# Designing a minibinder for a Clostridium tagluense protein

The target is the replication initiation protein of Clostridium tagluense, possibly a single domain of it.

Target sequence: MDKSITFNSNYSCRIYELLKQYEGIEQITISIDALRTMFCIQPYEYSRYNDFKRKVLLQAQKEINLDKTDISLDFKEIKTGRKVTSIKFYIKL

Starting minibinder: SLLERLKNAPPYVVELIVAAKKGKLPKKELKKKLAEIKKFIKDLEKEAKSASDRTKRIARRIISMVKRLARMAANQL

The two are predicted to dock like this:
Amino acid sequence: MDKSITFNSNYSCRIYELLKQYEGIEQITISIDALRTMFCIQPYEYSRYNDFKRKVLLQAQKEINLDKTDISLDFKEIKTGRKVTSIKFYIKL
Amino acid sequence: SLLERLKNAPPYVVELIVAAKKGKLPKKELKKKLAEIKKFIKDLEKEAKSASDRTKRIARRIISMVKRLARMAANQL
Repeated sequence: MDKSITFNSNYSCRIYELLKQYEGIEQITISIDALRTMFCIQPYEYSRYNDFKRKVLLQAQKEINLDKTDISLDFKEIKTGRKVTSIKFYIKL
Repeated sequence: SLLERLKNAPPYVVELIVAAKKGKLPKKELKKKLAEIKKFIKDLEKEAKSASDRTKRIARRIISMVKRLARMAANQL
């Protein structure tokens, strides 16, 4: 629910909506490929993970937590070898 | 448990969509998986009927998401 919340990034809105669907579940793990598909992120957008992290994940964390929404977002990276392959989201009410 | 299965269902269906788009999942196998997902959803809905009000609310939201994702997966056929 967007109660007067305004996100600058379309992906912040999409992440917020995803977390609201999981409201009541404290944590979820989703692969990077699944996240990109869920958010309709094109292959040419944020193709390097550091860009994805900075422009999508960190931006969403900042906007969701700063706007004092009804949830708070934290996340951890899950790696396979040196590559980040999944994100573990922690959802606090 | 019900909550664990609900939690993992949306990412599972998204992985099927990803695999199908990459050509890594034959259409015959995708069709089989979608039938299994349809039965799985019905089982979750039945099990949720006896769950707490909080768990029912969680189940309703997540099952709705799974149904939407399954329709997206079916479009890959």

All structures and effects on binding described here come from computer prediction, not from experiments.

## 1. Pro11Tyr

Would ordering Pro11Tyr give us a better binder than the starting design, our first reference? No, a worse one is predicted. Pro11, in the binder's first helix, only grazes the target's Tyr22, Thr29, Ile30 and Met38. With tyrosine, the model finds no reliable binding arrangement, perhaps because the ring needs more room than these neighbours allow.

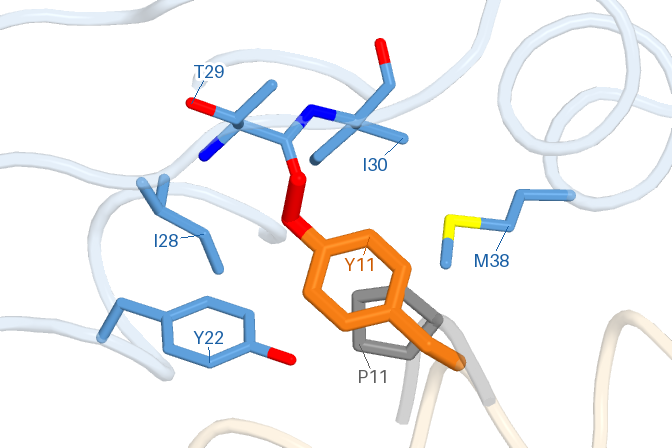
Pro11Tyr near target Tyr22, Ile28, Thr29, Ile30 and Met38, with the old side chain gray, the new one orange and target residues blue. In every panel, a dashed line is a polar contact in that particular model; only those that persist from model to model count as bonds in the text.

## 2. Val14Ile

What does Val14Ile do to the strength of the complex? Nothing notable, by prediction. Val14, also in the first helix, rests against the target's helical Ala34, Thr37 and Met38. Isoleucine keeps Ala34 and Met38 but loses Thr37, so the extra carbon seems tolerated without adding anything. We keep valine.

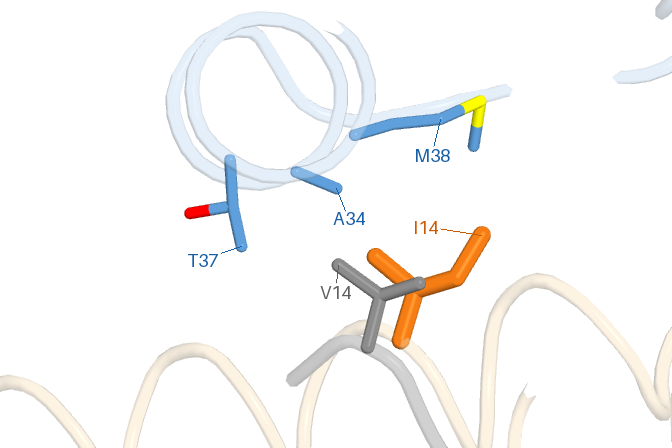
Val14Ile beside target Ala34, Thr37 and Met38.

## 3. Leu3Ala

What happens to binding in the Leu3Ala variant? It is predicted to fall sharply. Leu3, near the binder's N-terminus, just brushes the target's loop residue Ile25, yet alanine leaves the complex without a dependable placement. So light a contact hardly explains the loss; leucine may also support the binder's own fold.

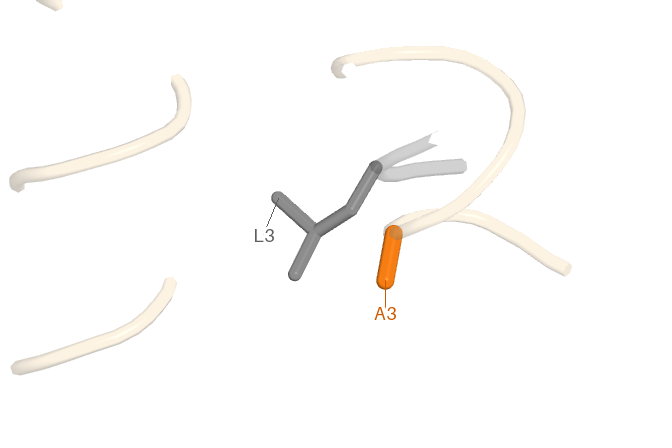
Leu3Ala, with no target residue near enough to be drawn.

## 4. Ile62Leu

How would you characterise the impact of Ile62Leu on the bound state? The modelled bound state is greatly stabilised, and this candidate becomes the reference. Both side chains reach from the binder's third helix to the target's Tyr22. Elsewhere, binder Pro11 gains contact with target Ile30, while binder Pro10 and Arg54 stop resting on target Tyr22 and Gly24, respectively.

These shifts do not clearly explain so large a gain. Leucine branches farther from the backbone and generally suits helices better, so it may sit more comfortably against the ring.

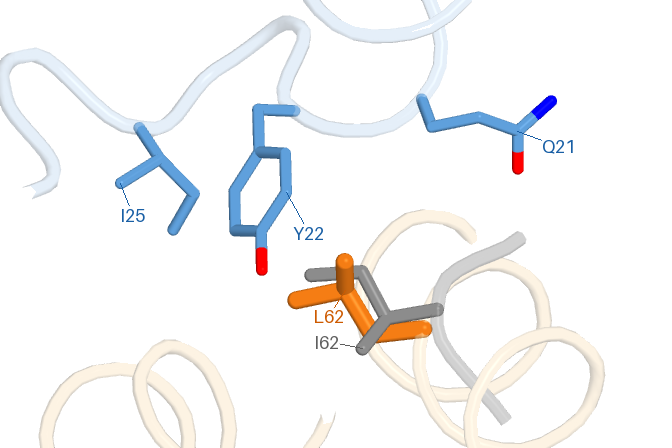
Ile62Leu beside target Gln21, Tyr22 and Ile25.

## 5. Lys7Arg

Would Lys7Arg be a better binder to order? No, it is predicted to be worse. Lys7, in the binder's first helix, lies against the target's Tyr22, Ile25 and Ile28. It also hydrogen bonds to the backbone of target Gln27 and, through its own backbone, to Tyr22.

Arginine keeps the charge but loses the Gln27 bond and the packing against Tyr22. Binder Arg61 also loses its bond to the backbone of target Gln21. The site appears to favor lysine's compact tip over arginine's broad, flat one.

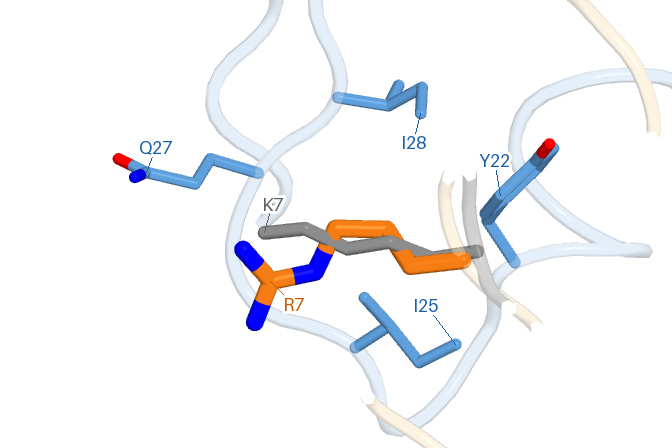
Lys7Arg among target Tyr22, Ile25, Gln27 and Ile28.

## 6. Glu15Asp

What does Glu15Asp do to the strength of the complex? The prediction shows little difference. Either acid reaches from the binder's first helix to hydrogen bond with the target's strand residue Ser31, which probably explains why shortening it is tolerated. Glutamate stays.

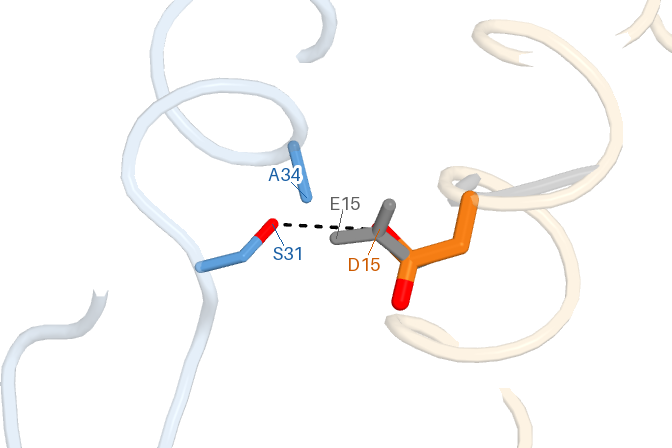
Glu15Asp beside target Ser31 and Ala34.

## 7. Leu62Arg

What happens to binding with Leu62Arg? Predicted binding drops steeply. Leucine offered the target's Tyr22 a nonpolar surface, whereas arginine yields no trustworthy model of the complex. Burying a long, charged side chain here is probably costly.

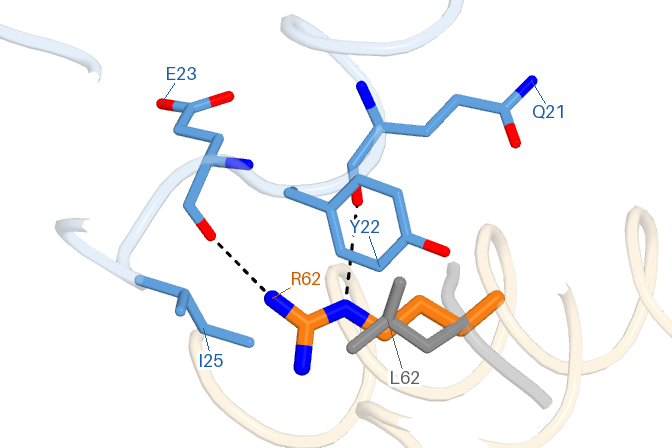
Leu62Arg near target Gln21, Tyr22, Glu23 and Ile25.

## 8. Leu3Asp

How does Leu3Asp affect the bound state? It is strongly destabilised in the prediction. In the current reference, Leu3 rests on the target's Ile25, but aspartate makes no lasting target contact. Binder Pro11 loses target Ile30, while binder Pro10 and Leu62 pick up target Tyr22 and Gln21, respectively. Taken with the alanine result, this suggests that position 3 needs a sizeable hydrophobic side chain.

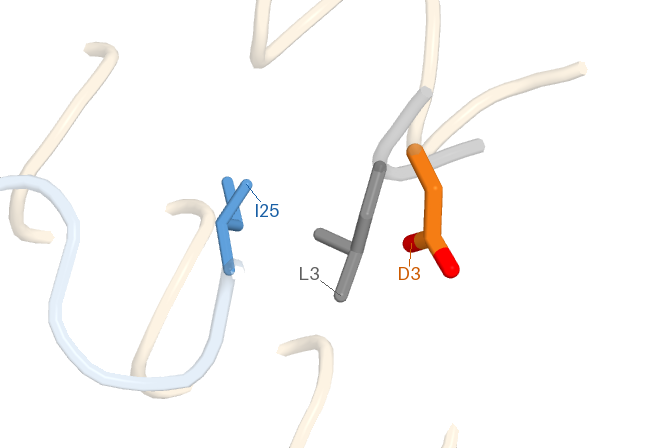
Leu3Asp beside target Ile25.

## 9. Pro10Tyr

Would ordering Pro10Tyr improve on the reference? No, we expect a far worse binder. Pro10, in the binder's first helix, only skims the target's Tyr22, and the tyrosine variant cannot be placed with confidence. The ring may crowd the interface, or proline's rigidity may help shape the binder.

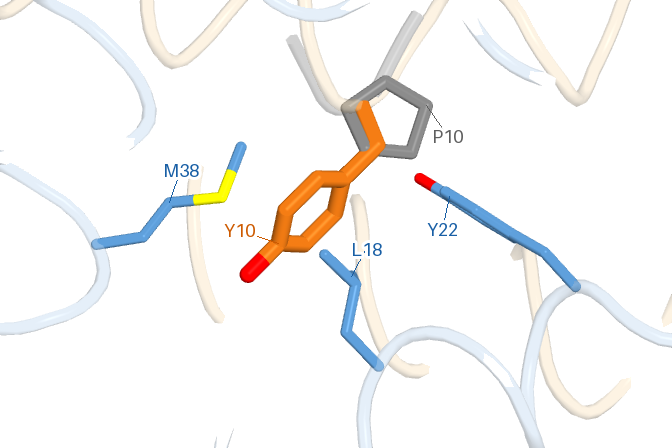
Pro10Tyr near target Leu18, Tyr22 and Met38.

## 10. Val14Tyr

What does Val14Tyr do to the strength of the complex? It weakens the modelled complex. Tyrosine retains valine's contacts with the target's Thr37 and Met38 but loses Ala34. Since isoleucine was tolerated and kept Ala34, this patch seems to suit a modest aliphatic group better than a large polar ring.

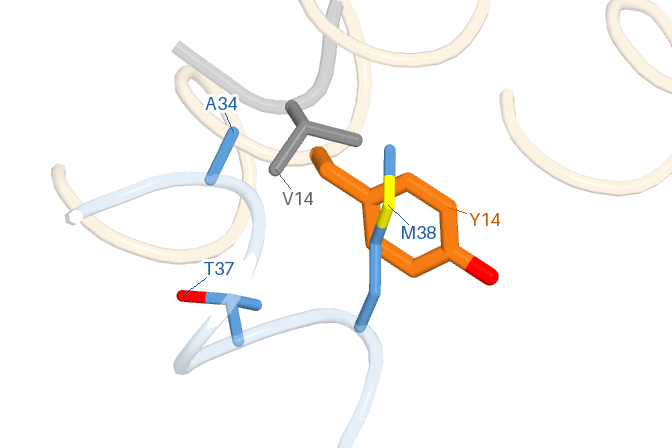
Val14Tyr beside target Ala34, Thr37 and Met38.

## 11. Ile58Met

What happens to binding in the Ile58Met variant? It likely goes down, according to the model. Both residues reach from the binder's third helix to the target's loop at Gly24 and Ile25. With methionine, however, binder Arg54 and Arg61 lose their hydrogen bonds to the backbones of target Gly24 and Lys20, respectively, and binder Val18 leaves target Asp33. The stiffer isoleucine may hold the helix in better register for those bonds.

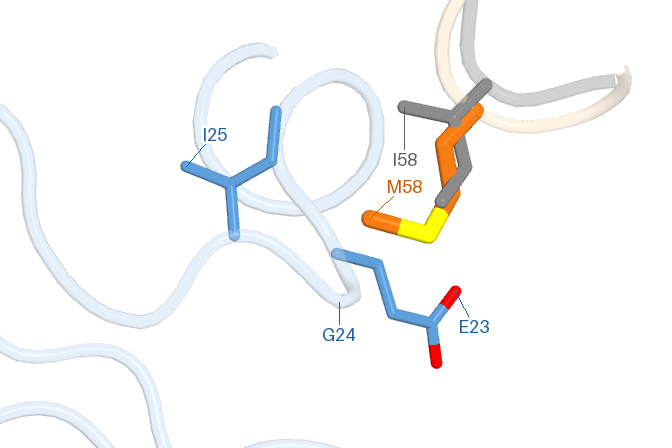
Ile58Met beside target Glu23, Gly24 and Ile25.

## 12. Val18Ala

How would you characterise the impact of Val18Ala on the bound state? It is predicted to be stabilised, giving us a new reference. Val18, in the binder's first helix, touches the target's Asp33 and Thr37; alanine keeps only Thr37. Binder Arg61 gains contact with target Glu23, but binder Pro11 loses target Ile30, and the salt bridge from binder Lys22 to Asp33 disappears.

The contacts alone do not account for the gain. Alanine favors helices, and it may help to withdraw a greasy group from the charged Asp33.

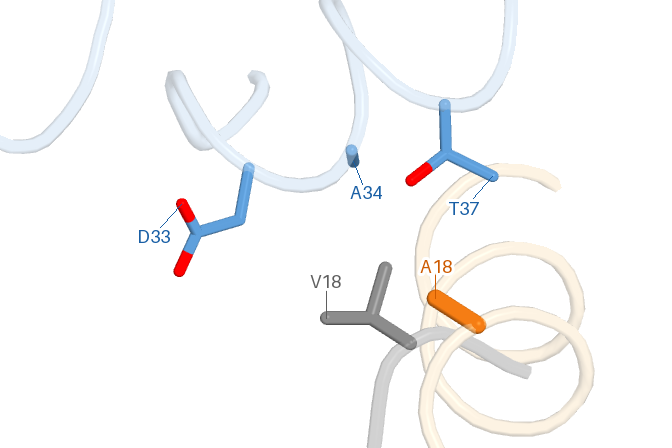
Val18Ala beside target Asp33, Ala34 and Thr37.

## 13. Lys7Tyr

Would Lys7Tyr be worth ordering in place of the reference? No, it is predicted to be much worse. Lysine here lies against the target's Tyr22 and Ile28 and still bonds to the backbone of target Gln27. With tyrosine, no convincing complex emerges. A rigid ring probably cannot follow lysine's path to that backbone.

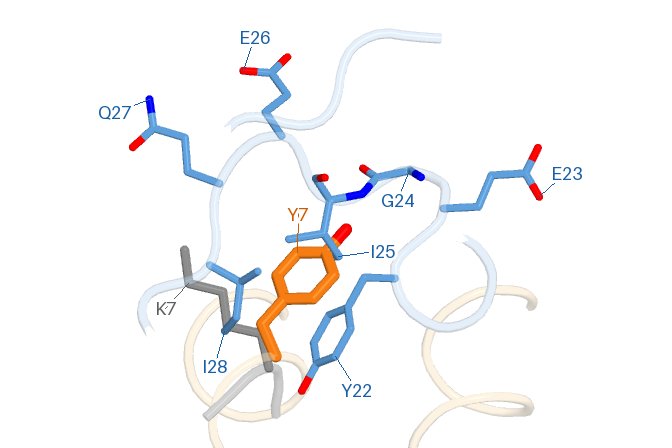
Lys7Tyr overlaid on the reference's pose, among target residues Tyr22 through Ile28.

## 14. Lys7Leu

What does Lys7Leu do to the strength of the complex? It weakens it greatly in the prediction, again leaving the binder's placement uncertain. Leucine could mimic lysine's nonpolar stem against the target's Tyr22 and Ile28, but its side chain cannot hydrogen bond to target Gln27. All the replacements tried here suggest that lysine's slender shape and amino tip matter together.

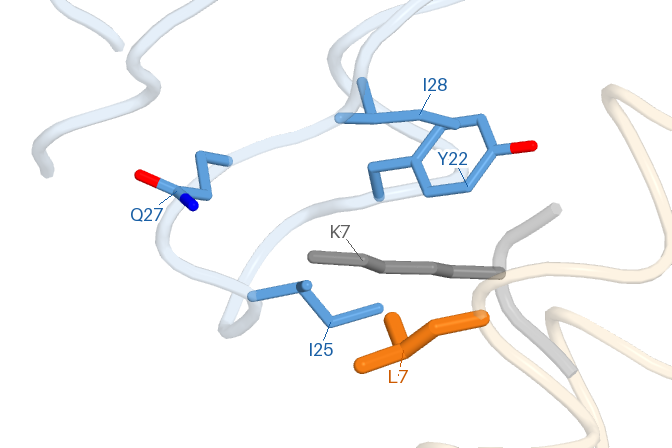
Lys7Leu among target Tyr22, Ile25, Gln27 and Ile28.

## 15. Leu69Tyr

What happens to binding in the Leu69Tyr variant? Predicted binding goes up, and this candidate becomes the reference. Leu69, in the binder's third helix, has no consistent target contact, whereas tyrosine reaches the target's Met38. Aromatic rings pair well with methionine's sulfur-containing chain, a plausible source of the gain.

Binder Pro11 also regains target Ile30, and binder Ile17 meets target Thr37. In exchange, binder Lys7 and Ala18 stop packing against target Tyr22 and Thr37, respectively, and binder Glu15 approaches the like-charged target Asp33.

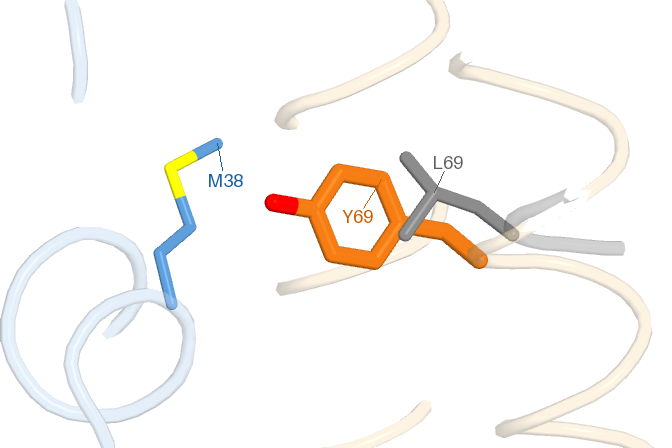
Leu69Tyr beside target Met38.

## 16. Arg68Asp

How does Arg68Asp affect the bound state? The computed bound state is essentially unaltered. Arg68, in the binder's third helix, has only a glancing contact with the target's Gln21, and aspartate has no persistent one. The position seems peripheral enough to tolerate a reversed charge, and arginine stays.

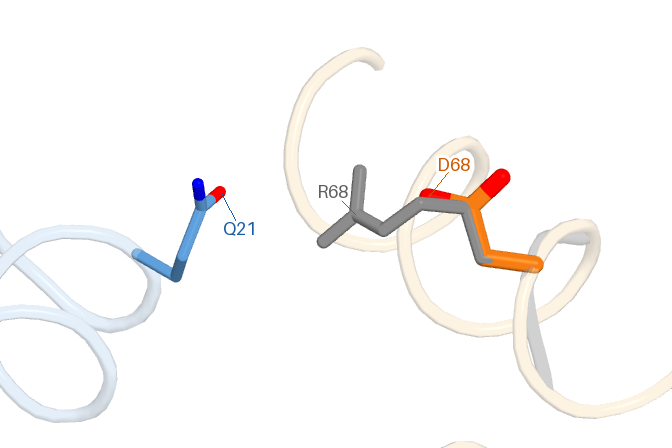
Arg68Asp near target Gln21.

## What does this target want from a binder?

The best design carries Ile62Leu + Val18Ala + Leu69Tyr. It is predicted to bind far better than the starting design, with a confidently modelled interface.

Final sequence: SLLERLKNAPPYVVELIAAAKKGKLPKKELKKKLAEIKKFIKDLEKEAKSASDRTKRIARRLISMVKRYARMAANQL

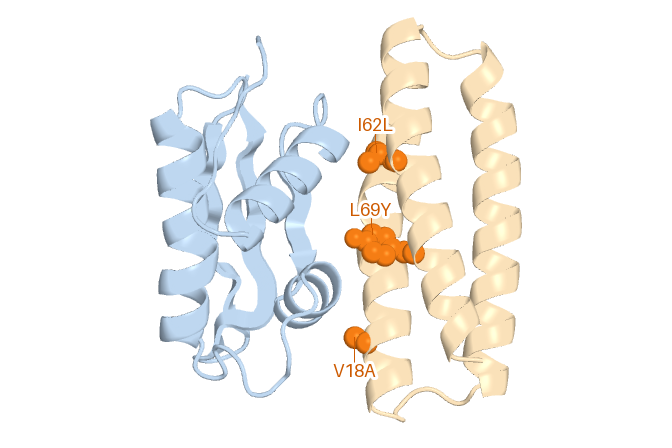
The final complex, with the target pale blue, the binder pale orange and side chains that differ from the start as orange spheres.

The predictions favor hydrophobic cover for the target's Tyr22 and neighbouring loop. Binder Leu62 and Met65 meet Tyr22, while binder Leu3, Ile58 and Leu62 meet target Ile25. On the target's helix from Asp33 to Met38, they favor valine or isoleucine at binder position 14, a small alanine at 18 and tyrosine at 69.

Polar contacts complete the modelled interface. Binder Lys7 bonds to the backbone of target Gln27, and binder Arg54 and Arg61 to the backbone around target Gln21 to Gly24. Either acid at binder position 15 reaches target Ser31, and the final model again shows binder Lys22 paired with target Asp33.

The predictions argue against replacing binder Lys7, putting tyrosine at binder positions 10, 11 or 14, shrinking Leu3, placing methionine at 58 or introducing arginine at 62. Light contact does not guarantee freedom to change: binder Arg68 tolerates replacement in the models, but Leu3, Pro10 and Pro11 do not accept the substitutes tried.